The surface of a DUF922 domain-containing protein from Lysobacter posed a mixed chemical problem. Its largely helical site set alanines and larger nonpolar side chains among arginines and carboxylates, so a nanobody had to cover hydrophobic surface without burying charges unpaired. All structures and binding outcomes here were predicted by computation, not measured.

Target sequence: MRRRGRALRLLGAVGVGFLAAPVSADAGVDVDDSVEHYVVTGDDARQWQAAMQAHGPRDPVSGLTYSGFTRWHVTWSWDTYPLADGDCQLGGHRVHVEVVVRLPEWSGRTAASGPLRREWDALYARLRAHEALHRDNALAAARALDAMLAGMDAPIPCAGARKRIDREARDLLARFREEDRRLDRETRHGRVEP

Starting nanobody: QVQLVESGGGLVQAGASLRLSCAASGSIFNSRYDFMGWYRQAPGKQRELVAAIFLDSGYANYADSVKGRFTISRDRAKNMVYLQMNSLKPEDTAVYYCNFLSVSGDKVYNSWGQGTQVTVSS

The two are predicted to dock like this:
Amino acid sequence: MRRRGRALRLLGAVGVGFLAAPVSADAGVDVDDSVEHYVVTGDDARQWQAAMQAHGPRDPVSGLTYSGFTRWHVTWSWDTYPLADGDCQLGGHRVHVEVVVRLPEWSGRTAASGPLRREWDALYARLRAHEALHRDNALAAARALDAMLAGMDAPIPCAGARKRIDREARDLLARFREEDRRLDRETRHGRVEP
Amino acid sequence: QVQLVESGGGLVQAGASLRLSCAASGSIFNSRYDFMGWYRQAPGKQRELVAAIFLDSGYANYADSVKGRFTISRDRAKNMVYLQMNSLKPEDTAVYYCNFLSVSGDKVYNSWGQGTQVTVSS
Repeated sequence: MRRRGRALRLLGAVGVGFLAAPVSADAGVDVDDSVEHYVVTGDDARQWQAAMQAHGPRDPVSGLTYSGFTRWHVTWSWDTYPLADGDCQLGGHRVHVEVVVRLPEWSGRTAASGPLRREWDALYARLRAHEALHRDNALAAARALDAMLAGMDAPIPCAGARKRIDREARDLLARFREEDRRLDRETRHGRVEP
Repeated sequence: QVQLVESGGGLVQAGASLRLSCAASGSIFNSRYDFMGWYRQAPGKQRELVAAIFLDSGYANYADSVKGRFTISRDRAKNMVYLQMNSLKPEDTAVYYCNFLSVSGDKVYNSWGQGTQVTVSS
């Protein structure tokens, strides 16, 4: 099915199911993002920090606990269409990114004094803004991978194609993993936390 | 490194058209993965991709909500990217941000403009 849509050079607007140009509707990025909260207790900034250290998200790689944390994961797939000469034509591809942002939620907020509530809200806003940088990076990673797969228009040898493409994808994504680390270094993650 | 200046926003009626422009200053790295694009953010929502174009290949990618209505294009000689927005809907109301991404060597370079408001009234 996808081989015919690619090989026939169909106009994208023609309205027959298999001839309606299998538009790049299967190409592109599907995004699944969410925010999860963990409970923070306490009556001042010192107690809040202690609660975040005790109950905050833990990075499984470093073992460190953070006040806010963004985890993301990219998956990808594509179709191949064998050609007569041992080459493969790549067809439609799909990229999916899951992003989970974890942020604190102060249990005492509604009962707190106005000044204390404002202090918490300022802290929360800074944490959320920082994690948004990581979310933006995750989306950029998925888009870069989408472009990499879309750029593979020419036939390639079927032998070793999956291993080579998967390696290129992992190498590309690793650059965005390093960008996450750079974002934390440049924003001085620990220095702007309460 | 790269500075981005958006223009072309405004207030329009549903069904109207607008064209956004983004001028980039600075070096374009000639990476296979250099792209410019448009994101948008409505009040209370997270920023979402609208359209992106890869500067070397011209490959363009669109959010499903804008396919067939919006067209992204580039002028490499002028380091400009344009978003033609046709058949505008109230749901398109947002601040639109130009974005430049480059993956060069082992580094990612990601730059954002200041944003331009688009408001579509019913």

Numbering ran sequentially along each chain rather than following an antibody scheme. All mutations were in the nanobody, and each design was compared with the parent sequence, the best found up to that point.

## Design 1

L101H and D106T, both in CDR3, gave a large predicted loss. L101 had packed against target A140 and F176, while D106 only grazed target R175. The variant could not be placed reliably. A polar histidine probably suited that nonpolar patch poorly, although the mutations were not separated.

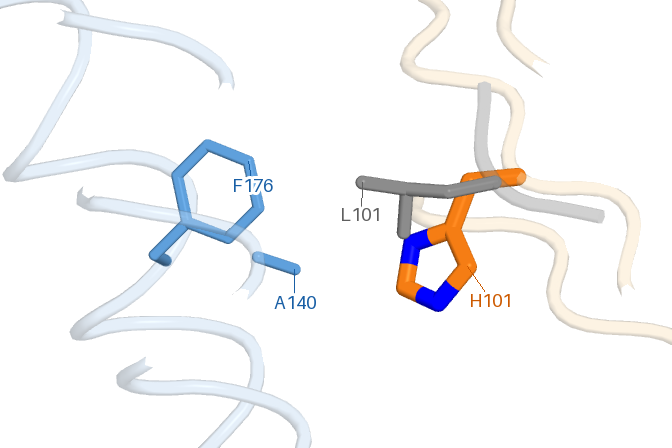
L101H is shown by target A140 and F176, with the old side chain gray, the new one orange and target residues blue. These views use one predicted model apiece and draw its polar contacts as dashes; the discussion ignores those that don't recur across predictions.

## Design 2

R32Q in CDR1, with V108Y and N110G in CDR3, was strongly disfavored by the calculation, and no dependable binding mode emerged. R32 and N110 had made only marginal contact, but V108 had rested on target R175, F176 and E179. Tyrosine may have been too large to take its place.

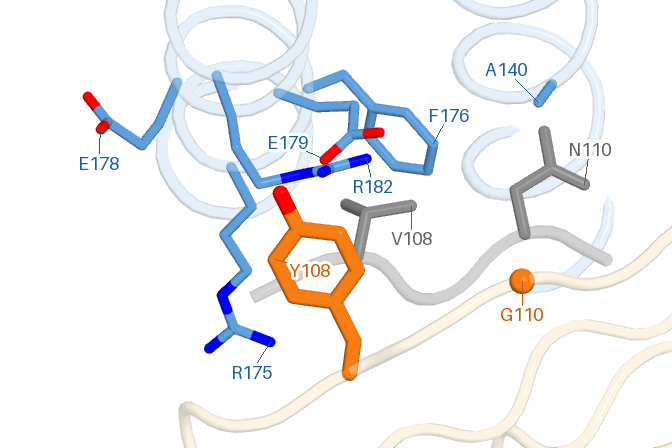
V108Y and N110G are laid onto the parent's pose near target A140, R175, F176 and E179.

## Design 3

Y33K, F54L and L101A, one in each CDR, were predicted to bind far worse, leaving the complex uncertain. Y33 had covered target M148 and L172, F54 had met A147, and L101 had lain on A140 and F176. Adding a charge at one nonpolar contact while shrinking the others plausibly removed too much packing, but no single mutation could be blamed.

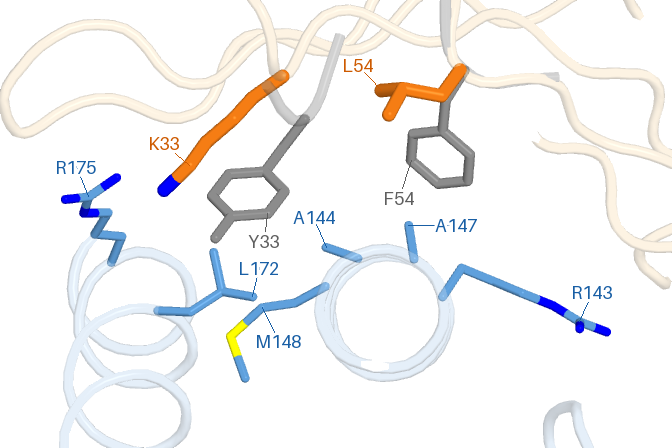
Y33K and F54L are laid onto the parent's pose near target A147, M148 and L172.

## Design 4

R32G in CDR1 and N110I in CDR3 scored far below the parent sequence, again without a trustworthy pose. R32 had only brushed target M148, M152 and E168, and N110 had brushed A140. Such light contacts did not explain the loss. Design 2 had altered the same positions, so either might have supported loop shape.

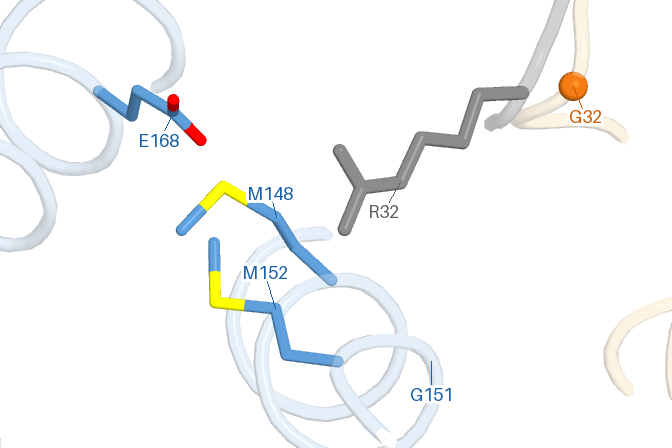
R32G is shown near target M148, G151, M152 and E168.

## Design 5

F35T in CDR1 and D56L in CDR2 produced a large predicted gain and were carried forward. F35 had made no lasting contact, whereas T35 hydrogen-bonded to target R143, as framework Y39 and CDR3 N99 now did too. Position 56 stayed off the target.

Nanobody Q46 lost its hydrogen bond to target R135, and Y59 traded its bond to target D146 for one to the A27 backbone. Replacing a bulky ring with a small hydroxyl side chain probably let the arginine settle among polar partners, although a contribution from D56L could not be excluded.

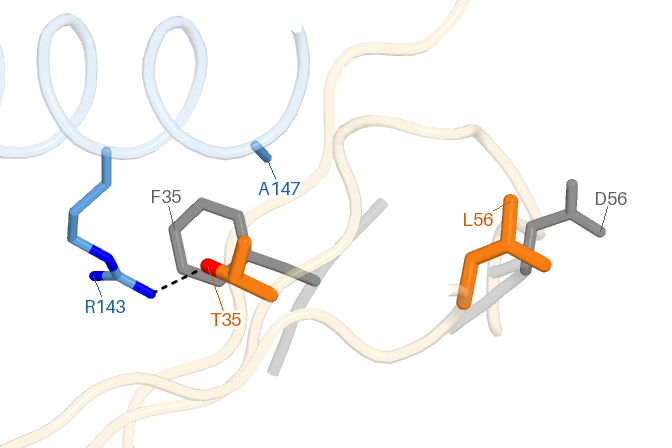
F35T and D56L are shown with target R143 and A147.

## Design 6

F54N, alone in CDR2, was favored by the calculation and joined the parent sequence. Phenylalanine had packed on target A147, which asparagine hardly reached. Nearby, Y59 left the target's A27 backbone and again hydrogen-bonded to D146, also packing against it. The gain suggested that the ring at 54 had crowded this part of the interface.

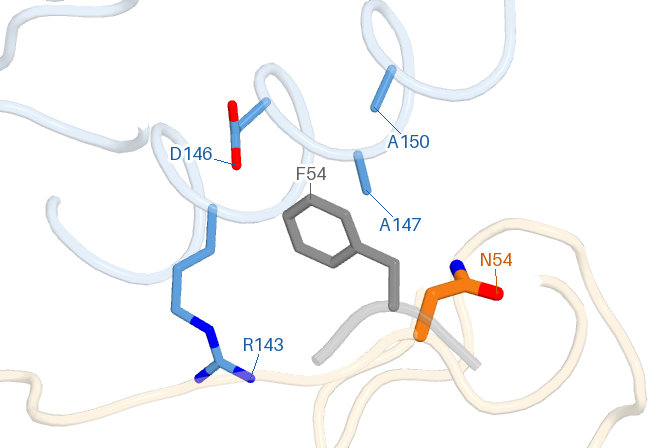
F54N is shown beside target R143, D146, A147 and A150.

## Design 7

M36A in CDR1 and Y59N in CDR2 were expected to hurt binding. Position 36 remained at the fringe of target R143. Y59 had hydrogen-bonded to and packed on target D26 and D146 while covering A150, but the shorter asparagine kept only a glancing contact with A150. Lost reach at 59 was the likelier cause.

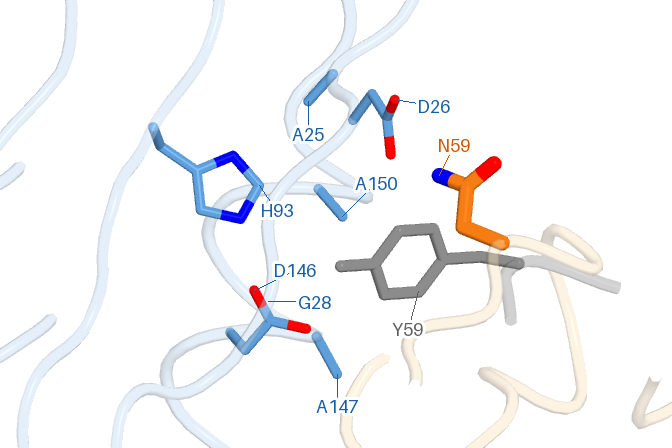
Y59N is shown among target D26, D146, A147 and A150.

## Design 8

G37Y in CDR1, with G58L and Y59F in CDR2, scored far below the parent sequence. The pose shifted: Y37 pressed on target R143, which glycine had scarcely touched, and T35 lost its hydrogen bond to that arginine. Framework Q46 lost its packing and R47 its backbone hydrogen bond to target R135.

F59 still covered target A150 but lacked the hydroxyl that had bonded to D26 and D146, and L58 stayed out of contact. Crowding at 37 was a plausible, unisolated cause.

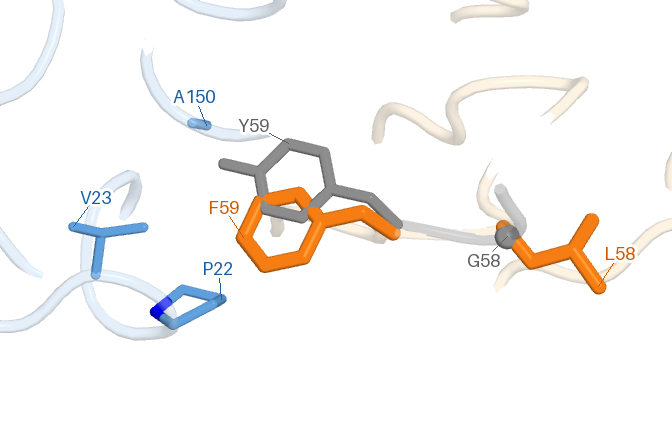
Y59F and G58L are shown near target P22, V23 and A150, with the old binder laid onto the new pose.

## Design 9

F29S and S31N in CDR1, with the CDR2 reversion N54F, were predicted to bind worse. Neither CDR1 position held the target before or after. The restored phenylalanine packed on target D146, A147 and A150, so the added contact brought no net benefit. This agreed with design 6, although F29S might also have disturbed its loop.

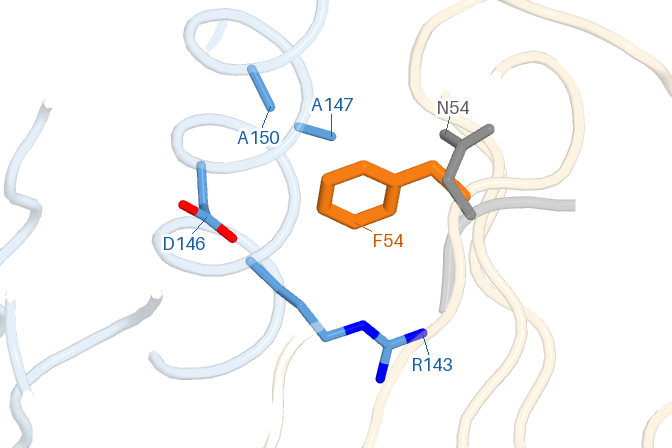
N54F is shown beside target D146, A147 and A150.

## Design 10

S104Y in CDR3 left predicted binding essentially unchanged and was not kept. Neither serine nor tyrosine engaged the target persistently, so the added ring apparently had nothing to pack against.

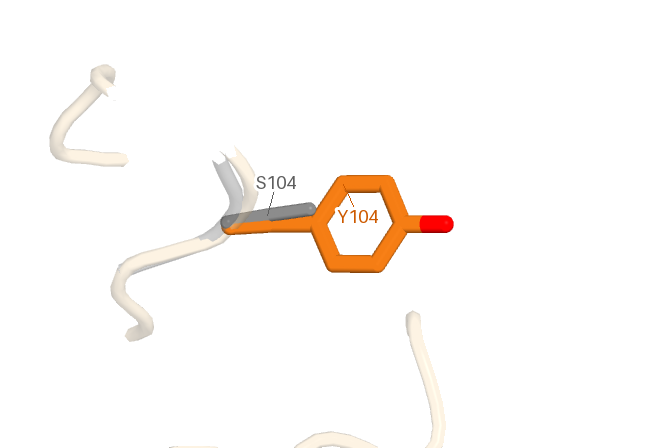
S104Y is shown with no target residue close enough to draw.

## Design 11

S31N, alone in CDR1, scored level with the parent sequence, which was retained. Both polar side chains stayed clear of the target. Around target R143, a T35 backbone hydrogen bond and A52 packing appeared while Y39 packing disappeared, with no evident net effect.

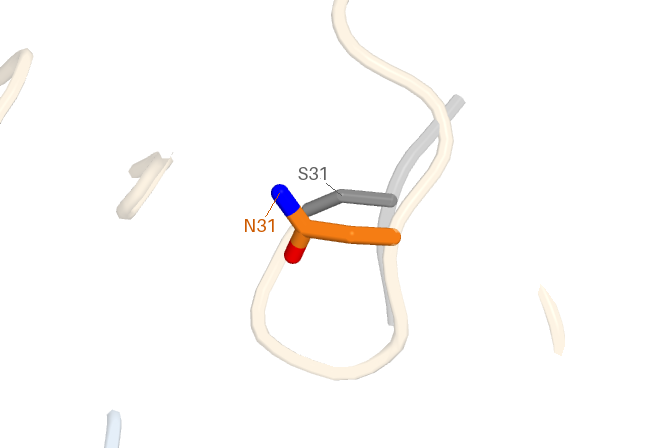
S31N is shown without any nearby target residue.

## Design 12

Y33W and M36E in CDR1, with N99Y in CDR3, brought a large predicted loss. The nanobody adopted a different pose, in which W33 kept target M148 but exchanged L172 for packing and a hydrogen bond with E168. Position 36 lost its faint contact with target R143. Y99 packed on target A147 instead of hydrogen-bonding to R143 as N99 had. The larger rings may not have fitted the earlier arrangement.

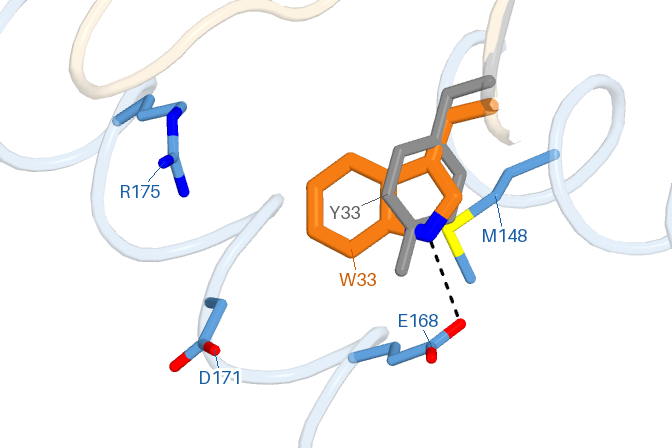
Y33W is shown near target M148, E168, D171 and R175, with the old binder laid onto the new pose.

## Design 13

N61H in CDR2 and G105S in CDR3 were disfavored by the calculation. N61 had packed on target G28 and hydrogen-bonded to D146, whereas histidine packed on V29 without that bond. The backbone hydrogen bond to target R175 moved from G105 to S104, suggesting a local loop adjustment. Either mutation could have contributed, though only the bond at 61 went unreplaced.

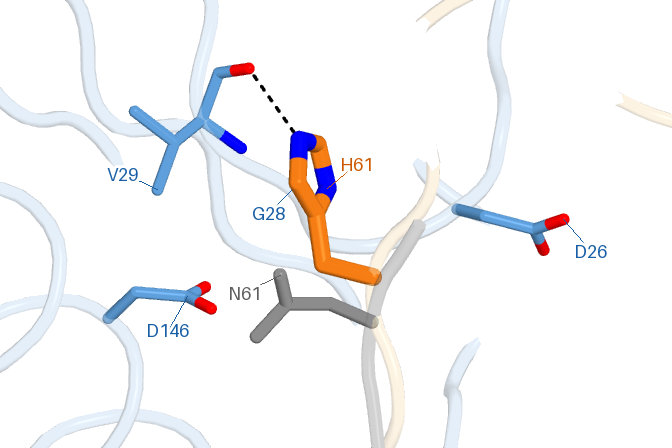
N61H is shown among target D26, G28, V29 and D146.

## Design 14

Y59S in CDR2 and G105V in CDR3 were expected to hurt binding. Like asparagine before it, serine at 59 lost target D26 and D146 and only skimmed A150, so a hydroxyl without the ring's length appeared insufficient. S104 again took over the backbone bond to target R175, hinting that any side chain at 105 reshaped the loop.

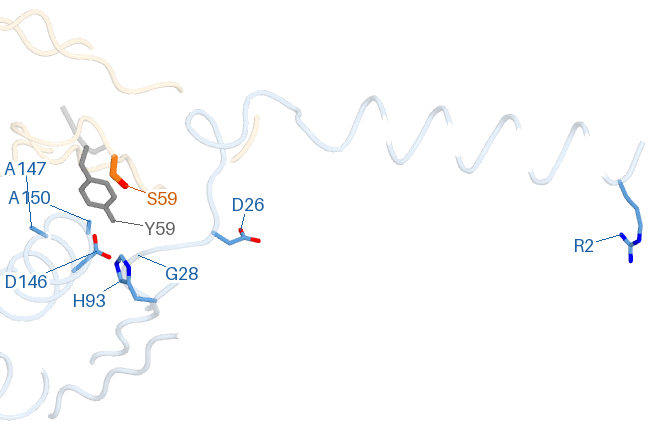
Y59S is shown near target D26, D146, A147 and A150.

## Design 15

S31N, N54I and S104Y, one in each CDR, were predicted to bind better and were all carried forward. I54 packed on target A147, while N31 and Y104 stayed out of contact. Y33 moved off target L172 onto A147 and G151, and R32 lost a salt bridge to target E168. At target R143, T35 gained a backbone hydrogen bond and Y39 lost its packing.

Because S31N and S104Y had each been neutral alone, N54I was the probable source of the gain. Isoleucine apparently supplied nonpolar contact without phenylalanine's bulk.

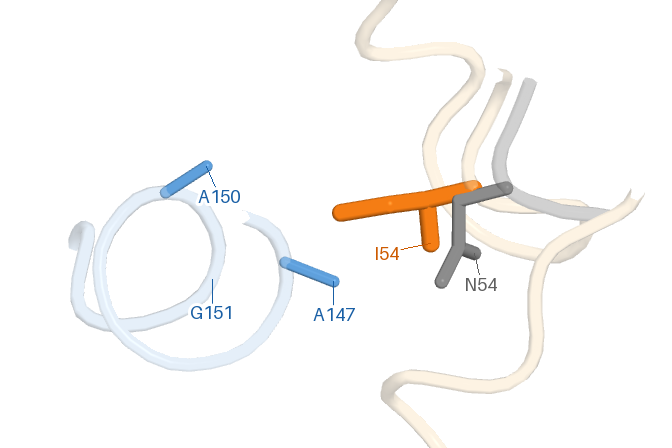
N54I is shown beside target A147, A150 and G151.

## Design 16

G37A in CDR1 made no appreciable difference to predicted binding and was not adopted. The new methyl group packed on target R143, which glycine had only grazed. The position apparently had room for a small side chain but gained nothing from it.

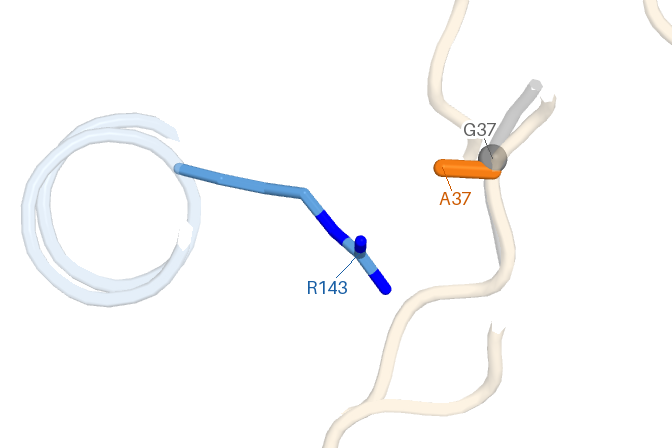
G37A is shown beside target R143.

## What the predictions favored

Design 15 was the best overall. It carried S31N, F35T, F54I, D56L and S104Y and was predicted to bind far better than the starting nanobody, with a confidently modelled interface.

Final nanobody: QVQLVESGGGLVQAGASLRLSCAASGSIFNNRYDTMGWYRQAPGKQRELVAAIILLSGYANYADSVKGRFTISRDRAKNMVYLQMNSLKPEDTAVYYCNFLSVYGDKVYNSWGQGTQVTVSS

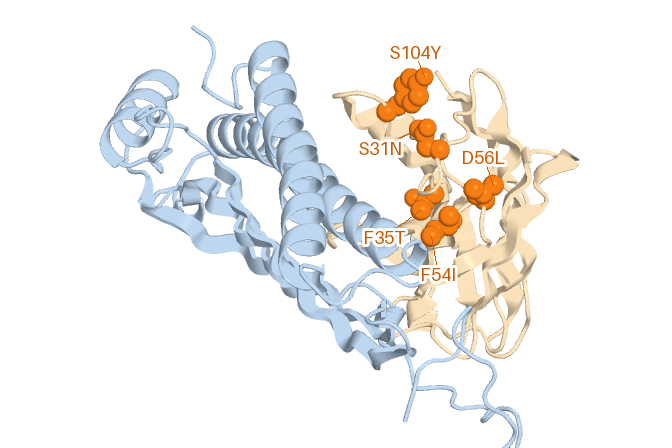
The final complex shows the target in pale blue, the binder in pale orange and side chains that differ from the start as orange spheres.

The predictions favored polar partners around target R143, supplied by nanobody T35, Y39 and N99, with glycine or alanine at 37. The neighboring alanines suited nonpolar contact of the right size: I54 on target A147, Y59 on A150, and Y33 across A147, M148 and G151. In CDR3, the aliphatic L101, V103 and V108 covered the patch around target F176. At the margins, R47 paired with target D136, R32 with D153, and N61 hydrogen-bonded to D146.

The clearest single-mutation evidence argued against phenylalanine at 54. Combined mutations more tentatively argued against rings at 35, 37, 99 or 108, short side chains at 59, histidine or alanine at 101, and replacing R32, Y33, N61, G105 or N110. Overall, the calculation favored compact nonpolar side chains on the target's hydrophobic patches and an uncrowded polar setting for R143.